Fitting a minibinder to a PX domain-containing protein from Stentor coeruleus

The surface at the centre of this story was a largely helical patch on a PX domain-containing protein from Stentor coeruleus. One stretch of helix displayed valine, leucine and isoleucine side chains among charged neighbours, and a second stretch added a histidine, a lysine and a phenylalanine. Over this patch lay a three-helix minibinder of 88 residues.

The target sequence was: MEIHIPSYREIEHGKKSFIVYRIEVSFREWRNIIEKRYSEFVELHEVMKLIQKIIKKPIPSLPPHKSFKSLLSKLSQEDLEERRSDLENYLRALEISPCAKHSKFFPEFVSLPLRFRDDWALGFNDEGN

The binder began as: MTEEEVRELVKEAYIEYNAERRLIRRGKFKLGKKEEEEFEKEYPAIQKVAAQFFTKEEREQFERIAELYSEYLEKLERRKRRRRRRRR

The two are predicted to dock like this:
Amino acid sequence: MEIHIPSYREIEHGKKSFIVYRIEVSFREWRNIIEKRYSEFVELHEVMKLIQKIIKKPIPSLPPHKSFKSLLSKLSQEDLEERRSDLENYLRALEISPCAKHSKFFPEFVSLPLRFRDDWALGFNDEGN
Amino acid sequence: MTEEEVRELVKEAYIEYNAERRLIRRGKFKLGKKEEEEFEKEYPAIQKVAAQFFTKEEREQFERIAELYSEYLEKLERRKRRRRRRRR
Repeated sequence: MEIHIPSYREIEHGKKSFIVYRIEVSFREWRNIIEKRYSEFVELHEVMKLIQKIIKKPIPSLPPHKSFKSLLSKLSQEDLEERRSDLENYLRALEISPCAKHSKFFPEFVSLPLRFRDDWALGFNDEGN
Repeated sequence: MTEEEVRELVKEAYIEYNAERRLIRRGKFKLGKKEEEEFEKEYPAIQKVAAQFFTKEEREQFERIAELYSEYLEKLERRKRRRRRRRR
């Protein structure tokens, strides 16, 4: 599966705003574009950490929460670019992990159609290669 | 690791988390502050993970097993406390 996070954008909703990261995913003839907030990566990671604890297979580290300085102010463009790059690397590393392949959470996160799930998981798992 | 092996490990974890929650809710087991924070994250996570592997009916069966397991664990702790008192 090929994964790329080329950009991010700010979404304003009333008086609040938040950053979404554009995720471009491809597998065989299938292509998809989705947008996810950092908090959605955190939710995925919490489940992956539990699966790691259960099956004892490694997963990548999630890019850190906002630093103490970032909590006092909005993230800079440099901080956002760093996070974009780190989240891209995170998903690429997670995609090949046994924890991602033994559960439905990763394919659901990228909206991989059910018809491709087995080909992605069974044909490319670490034990079957 | 096979799908069957993963399912069995998830079942075991689901039962253990539910038994522990029952003991905590009844005041029979107390976590330190750090462990409590981790449990508050992990308990909802195991619900989601188990739902991906097992039907609602299967999870309800495992919860009944967790109840029995929590009762067993409570009995073991009472046995340990009685032994310590007799040695005093």

All the structures and outcomes here came from prediction, and none from experiment.

At the outset, the binder's M1, in a loop, and V6 and L9, in the first helix, rested against target I55, with V6 also reaching target H102. Further along that helix, A13 met target I54 and Y17 met target L50. From the binder's second helix, E42 formed a salt bridge with target K53, A45 and I46 touched target L50, and K48, V49 and Q52 gathered around target F105. Each round tested a change against the current lead, initially this starting design.

The first round tried A13R, replacing the small first-helix residue that sat against target I54. According to the prediction, the variant bound the target worse than the current lead. It could not be placed reliably on the target, perhaps because a long, charged arginine was a poor match for a close hydrophobic contact.

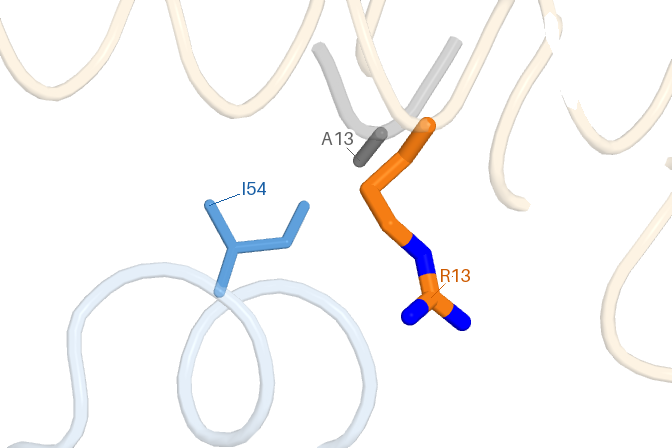
A13R beside target I54, with the old side chain in gray, the new one in orange and the target residue in blue. The close-ups each come from a single predicted structure, whose polar contacts are dashed; the text follows the consensus of the predictions, so the two can differ.

The second round combined K41R, E42A, I46T and K48E in the second helix. In that order, the old residues had grazed target E46, paired with target K53, touched target L50 and leaned on target F105. Given these mutations, the model expected greatly diminished binding. No dependable arrangement emerged. Losing a salt bridge along with nonpolar surface was a plausible cause, though no single mutation could be blamed.

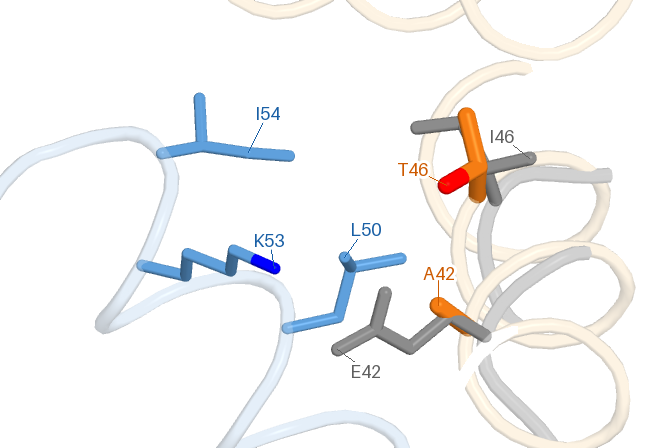
E42A and I46T, overlaid on the earlier design's pose, with target L50, K53 and I54.

Next came M1E, K41R, E42D and Q52R. Binder M1 had touched target I55, while K41 skimmed target E46 and E42 paired with target K53. Binder Q52 had lain against target K104 and F105, hydrogen bonding to the backbone of the lysine. Under this variant, interaction was predicted to be strongly disfavoured. The binder's position became uncertain, and the effects of the four mutations could not be separated.

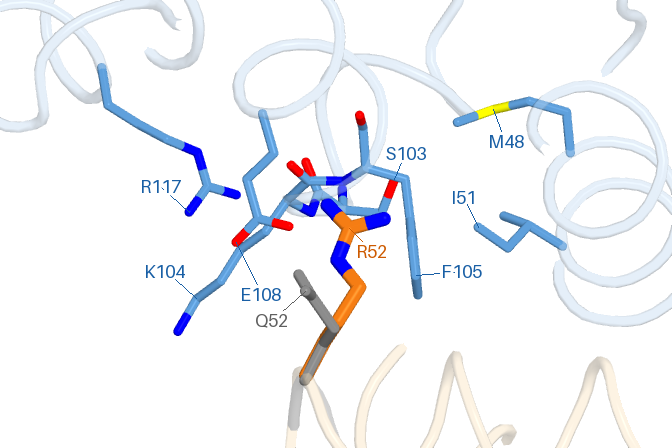
Q52R, superimposed on the earlier pose, among target residues including K104, F105, E108 and R117.

The fourth round made M1S alone, exchanging the loop methionine that rested on target I55. The prediction had this variant binding worse than the current lead. There was no trustworthy complex to inspect, but a short, polar serine probably could not cover the isoleucine as methionine had.

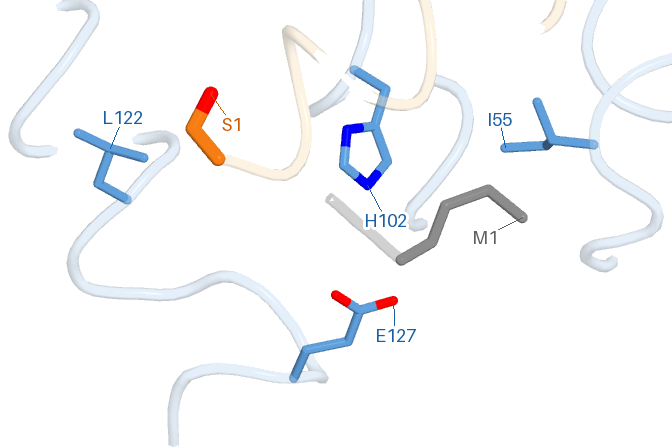
M1S, laid over the earlier pose, with target I55, H102, L122 and E127.

The fifth round tested E3I, early in the first helix, where the glutamate only brushed target H102. Given E3I, the model expected binding to be sharply diminished. It found no convincing placement, and so faint a contact did not explain so large a loss.

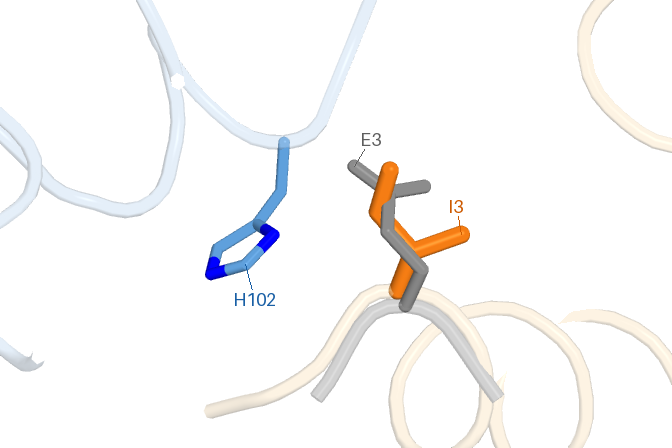
E3I near target H102, with the variant set onto the earlier pose.

The sixth round brought L9E, at the first-helix leucine that nestled against target I55. With this mutation, the computed interaction was heavily disfavoured. The binding geometry was left unresolved. A likely reason was the cost of drawing a carboxylate out of water and setting it against a hydrocarbon side chain, which offered nothing to balance its charge.

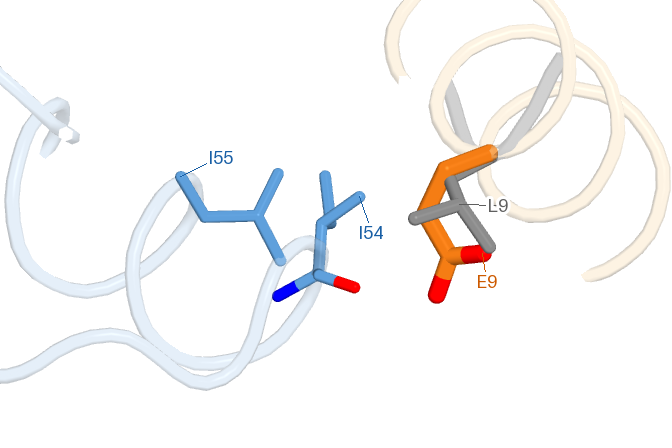
L9E, overlaid on the earlier pose, beside target I54 and I55.

The seventh round, still working from the starting design, made A45I in the second helix, where alanine touched target L50. According to the prediction, this variant bound far better than the current lead. The isoleucine kept that contact and also reached target E46 and V47. Its larger, branched side chain appeared to fill space that a methyl group had left open, burying more nonpolar surface. A45I was carried forward.

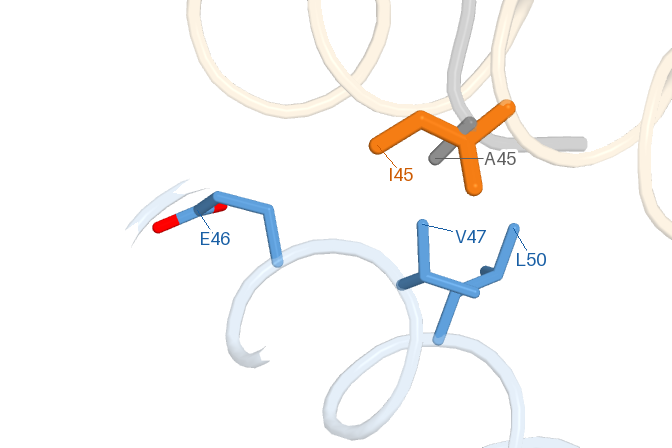
A45I with target E46, V47 and L50.

The eighth round combined V49I, Q52D, S70R and R87E. In the current lead, V49 touched target F105, and Q52 lay against target K104 and hydrogen bonded to its backbone. S70 and R87, in the binder's third helix, had no lasting contact with the target. Given these mutations, the model expected improved binding, and all four were kept.

The binder's new I49 touched target V47, L50, I51 and F105, D52 preserved both interactions with target K104, and the third-helix pair stayed out of contact. Elsewhere, binder K41 gained a salt bridge with target E46 while coming near the like charge of target K49, and binder Y17 lost touch with target L50. The broader hydrophobic contact of I49 was an appealing explanation, but that mutation was never tested alone.

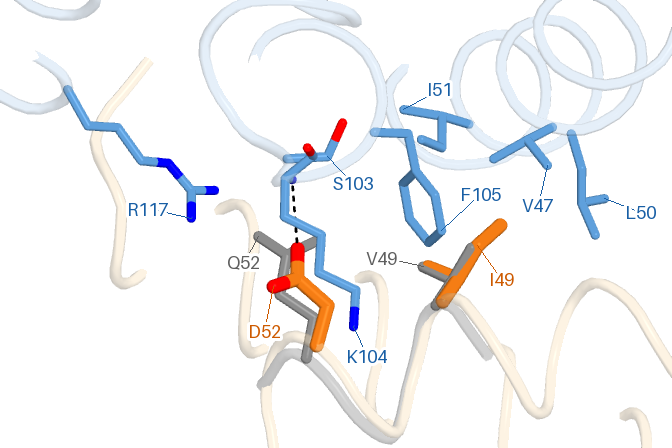
Q52D and V49I among target residues including V47, L50, I51, K104 and F105.

The ninth round tried R86F, near the end of the third helix, where the arginine had no regular partner on the target. Under this variant, the predicted interaction was essentially unaffected. The phenylalanine found no partner either, which probably accounted for the result, and the current lead stayed as it was.

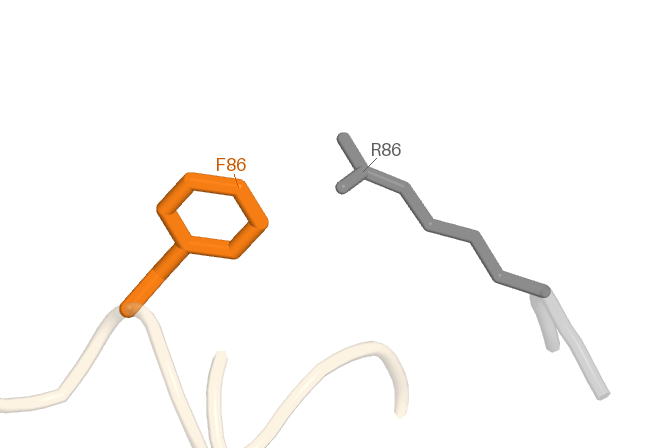
R86F, with the old binder laid onto the new pose and no target residue near enough to draw.

The tenth round made E3T, E42T, K48E and D52N. In the current lead, E3 hydrogen bonded to target H102, E42 touched target L50 and paired with target K53, K48 leaned on target F105, and D52 held the backbone of target K104. The prediction put binding far below that of the current lead. The variant had no reliable position on the target. Several polar interactions may have suffered together, but their shares were unknown.

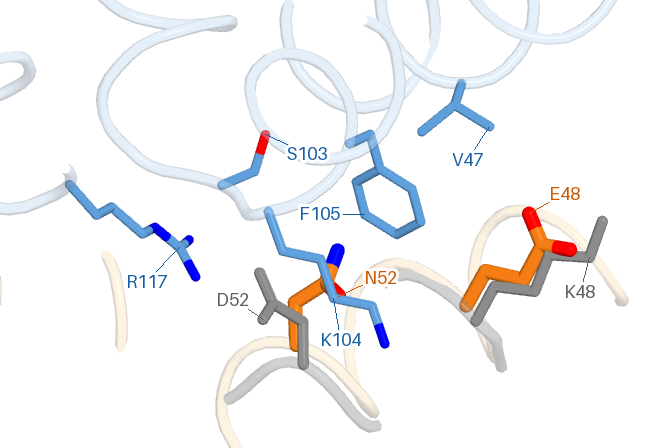
D52N and K48E, superimposed on the earlier pose, with target residues including V47, K104 and F105.

The eleventh round tested D52E, lengthening the acidic side chain that touched target K104 and bonded to its backbone. Given D52E, the model expected binding to be more or less unaltered. The glutamate retained those interactions, touched target S103 and formed a salt bridge with target R117, while binder K41 no longer sat close to target K49. Perhaps the cost of ordering a more flexible side chain offset the added contacts. The mutation was not kept.

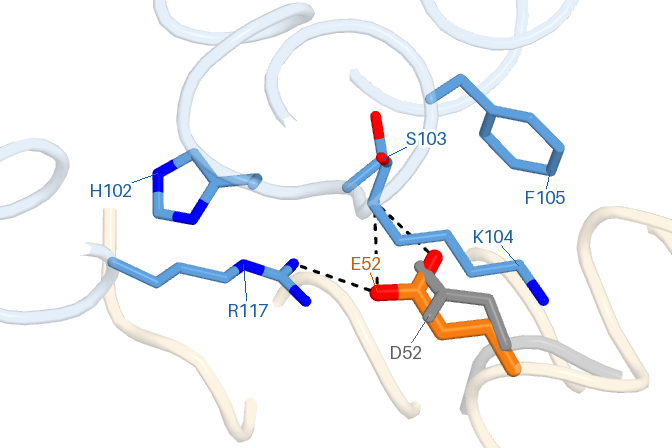
D52E with target H102, S103, K104, F105 and R117.

The twelfth round made E42I, at the second-helix glutamate that lay against target L50 and paired with target K53. Here the interaction was predicted to be strongly disfavoured. No clear binding mode remained. Isoleucine could in principle suit a neighbouring leucine, but it had no charge to offer the lysine, which suggested that the salt bridge mattered.

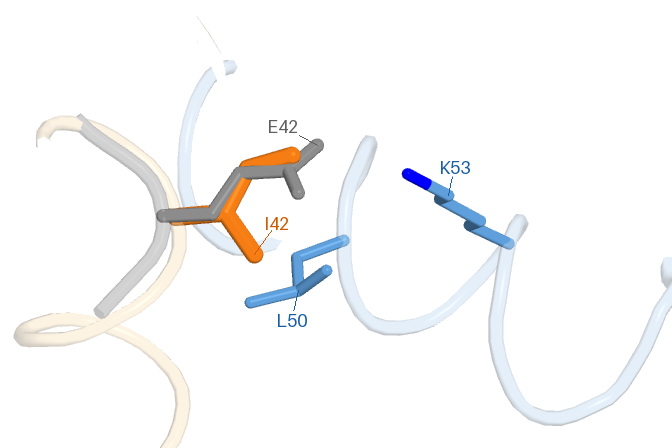
E42I, set onto the earlier pose, beside target L50 and K53.

The thirteenth round tried E42F, replacing the same partner of target L50 and K53 with an aromatic ring. According to the prediction, this variant bound far worse than the current lead. Its placement was uncertain as well. Two differently shaped hydrophobic residues had now fared alike, consistent with a need for glutamate's combination of a short carbon stretch and a charged tip.

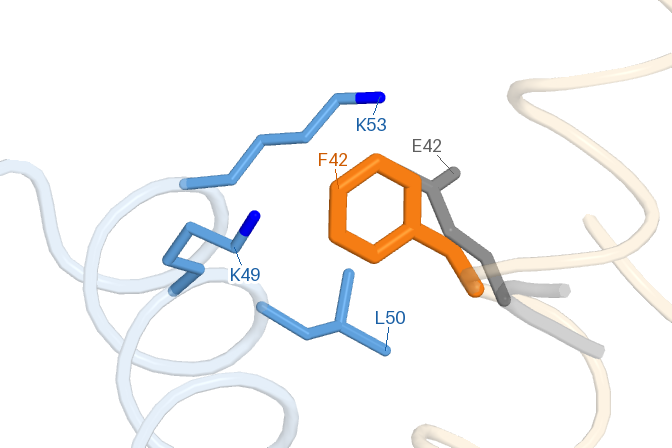
E42F, overlaid on the earlier pose, with target K49, L50 and K53.

The fourteenth round reversed a charge with E38K, one helical turn earlier, where the glutamate also formed a salt bridge with target K53. Given this mutation, the model expected binding to stay about the same. The new lysine sat near the like charge of target K53, but binder Y17 gained a hydrogen bond to that residue. That bond may have compensated, or this second salt bridge may have contributed little. The current lead kept E38.

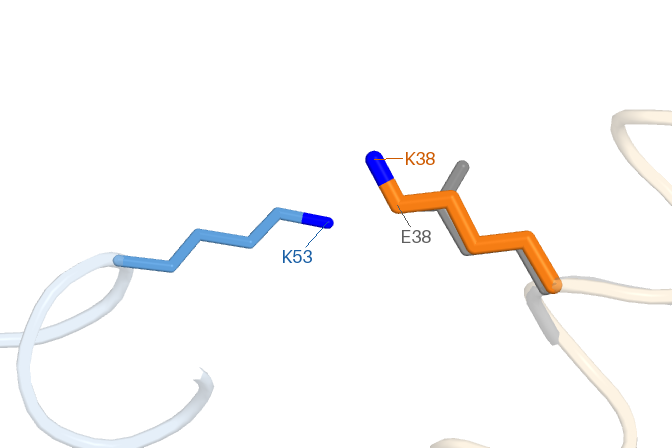
E38K beside target K53.

The fifteenth round combined E38R, E42D, I49M and D52N. Both binder glutamates had paired with target K53, I49 had sat among target V47, L50, I51 and F105, and D52 had bonded to the backbone of target K104. Under this variant, the modelled interaction was greatly disfavoured. It yielded no credible complex. Three of the mutations looked conservative, yet together the four altered charge, reach and shape along the second helix, and none could be singled out.

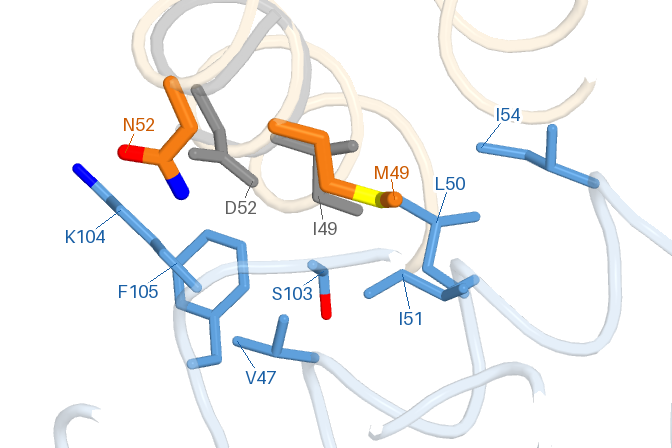
I49M and D52N, laid over the earlier pose, with target residues including V47, L50, I51, K104 and F105.

The sixteenth round tested D52M, at the aspartate that hydrogen bonded to the backbone of target K104. Predicted binding was far worse than for the current lead. The new contacts could not be read with confidence. Glutamine, aspartate and glutamate had all made the backbone bond, so the likely problem was methionine's lack of a comparable polar group.

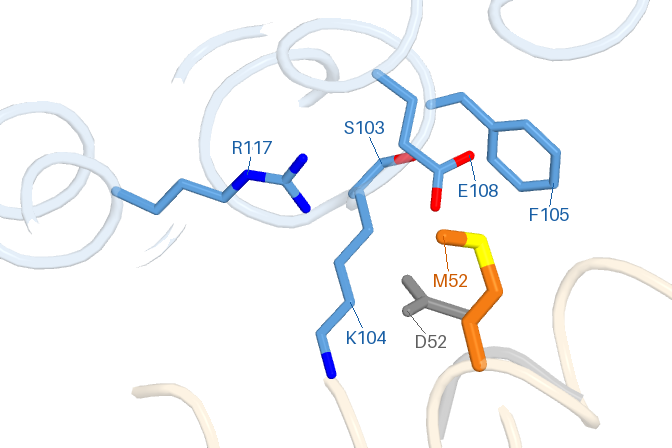
D52M with target S103, K104, F105, E108 and R117.

The seventeenth round made I65E in the third helix, at a residue with no persistent target contact. Given I65E, the model expected improved binding, and the variant became the current lead. The glutamate did not engage the target either. However, binder Y17 regained its contact with target L50, and binder K41 was no longer close to target K49. A small adjustment of the helices might have been responsible, but the contacts gave no direct explanation.

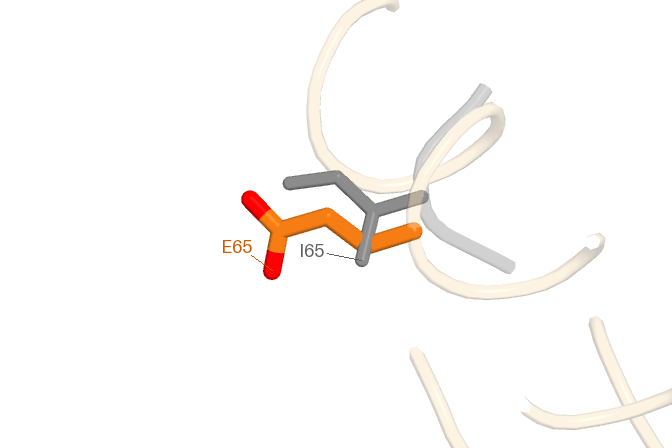
I65E, with no target residue close enough to be shown.

The eighteenth round tried R86F in this new background, where the third-helix arginine still lacked a steady partner on the target. With this mutation, the interaction was predicted to be largely unaffected. The phenylalanine again stayed out of the interface, presumably the reason it mattered so little, and it was not adopted.

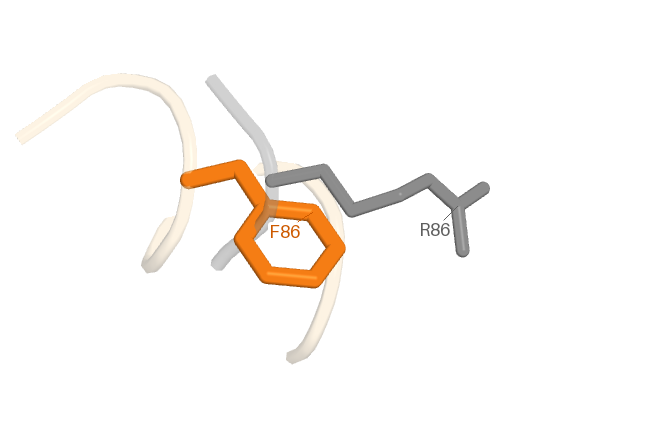
R86F, with the old binder superimposed on the new pose and no target residue within drawing range.

The best design overall therefore came from the seventeenth round and carried A45I, V49I, Q52D, I65E, S70R and R87E. It was predicted to bind far better than the starting design, with a confidently modelled interface.

Its sequence was: MTEEEVRELVKEAYIEYNAERRLIRRGKFKLGKKEEEEFEKEYPIIQKIAADFFTKEEREQFEREAELYREYLEKLERRKRRRRRRER

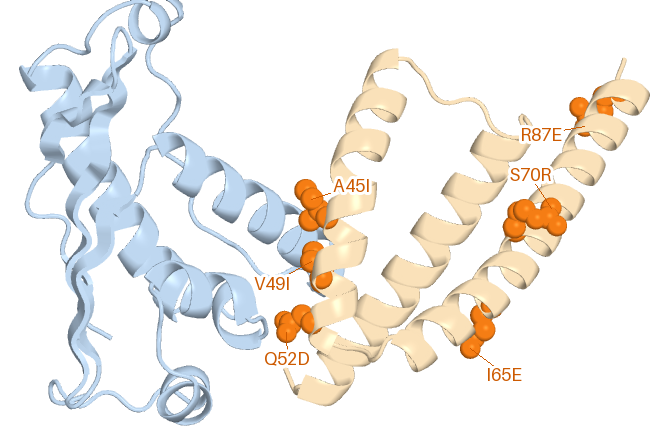
The whole final complex, with the target in pale blue, the binder in pale orange and the side chains that differ from the start as orange spheres.

So what did this target want from a binder? The predictions favoured branched hydrophobic side chains over target V47, L50, I51 and F105. Isoleucine at binder position 45 had the clearest support, while isoleucine at 49 was supported only as part of a group. Around that centre, the favoured design kept nonpolar M1 and L9 against target I55, a small A13 against target I54, V6 by target H102, Y17 on target L50 and K48 along target F105.

Among the binder's polar residues, the predictions favoured glutamate at 42, facing target K53, and a side chain at 52 able to hydrogen bond to the backbone of target K104, with aspartate and glutamate serving about equally. They also preferred glutamate to isoleucine at 3 and 65, for less evident reasons, and tolerated the changes tried at 38 and 86. What they advised against was putting charge at binder positions 9 or 13, trimming M1 to serine, or trading the polar groups at 42 and 52 for hydrophobic ones.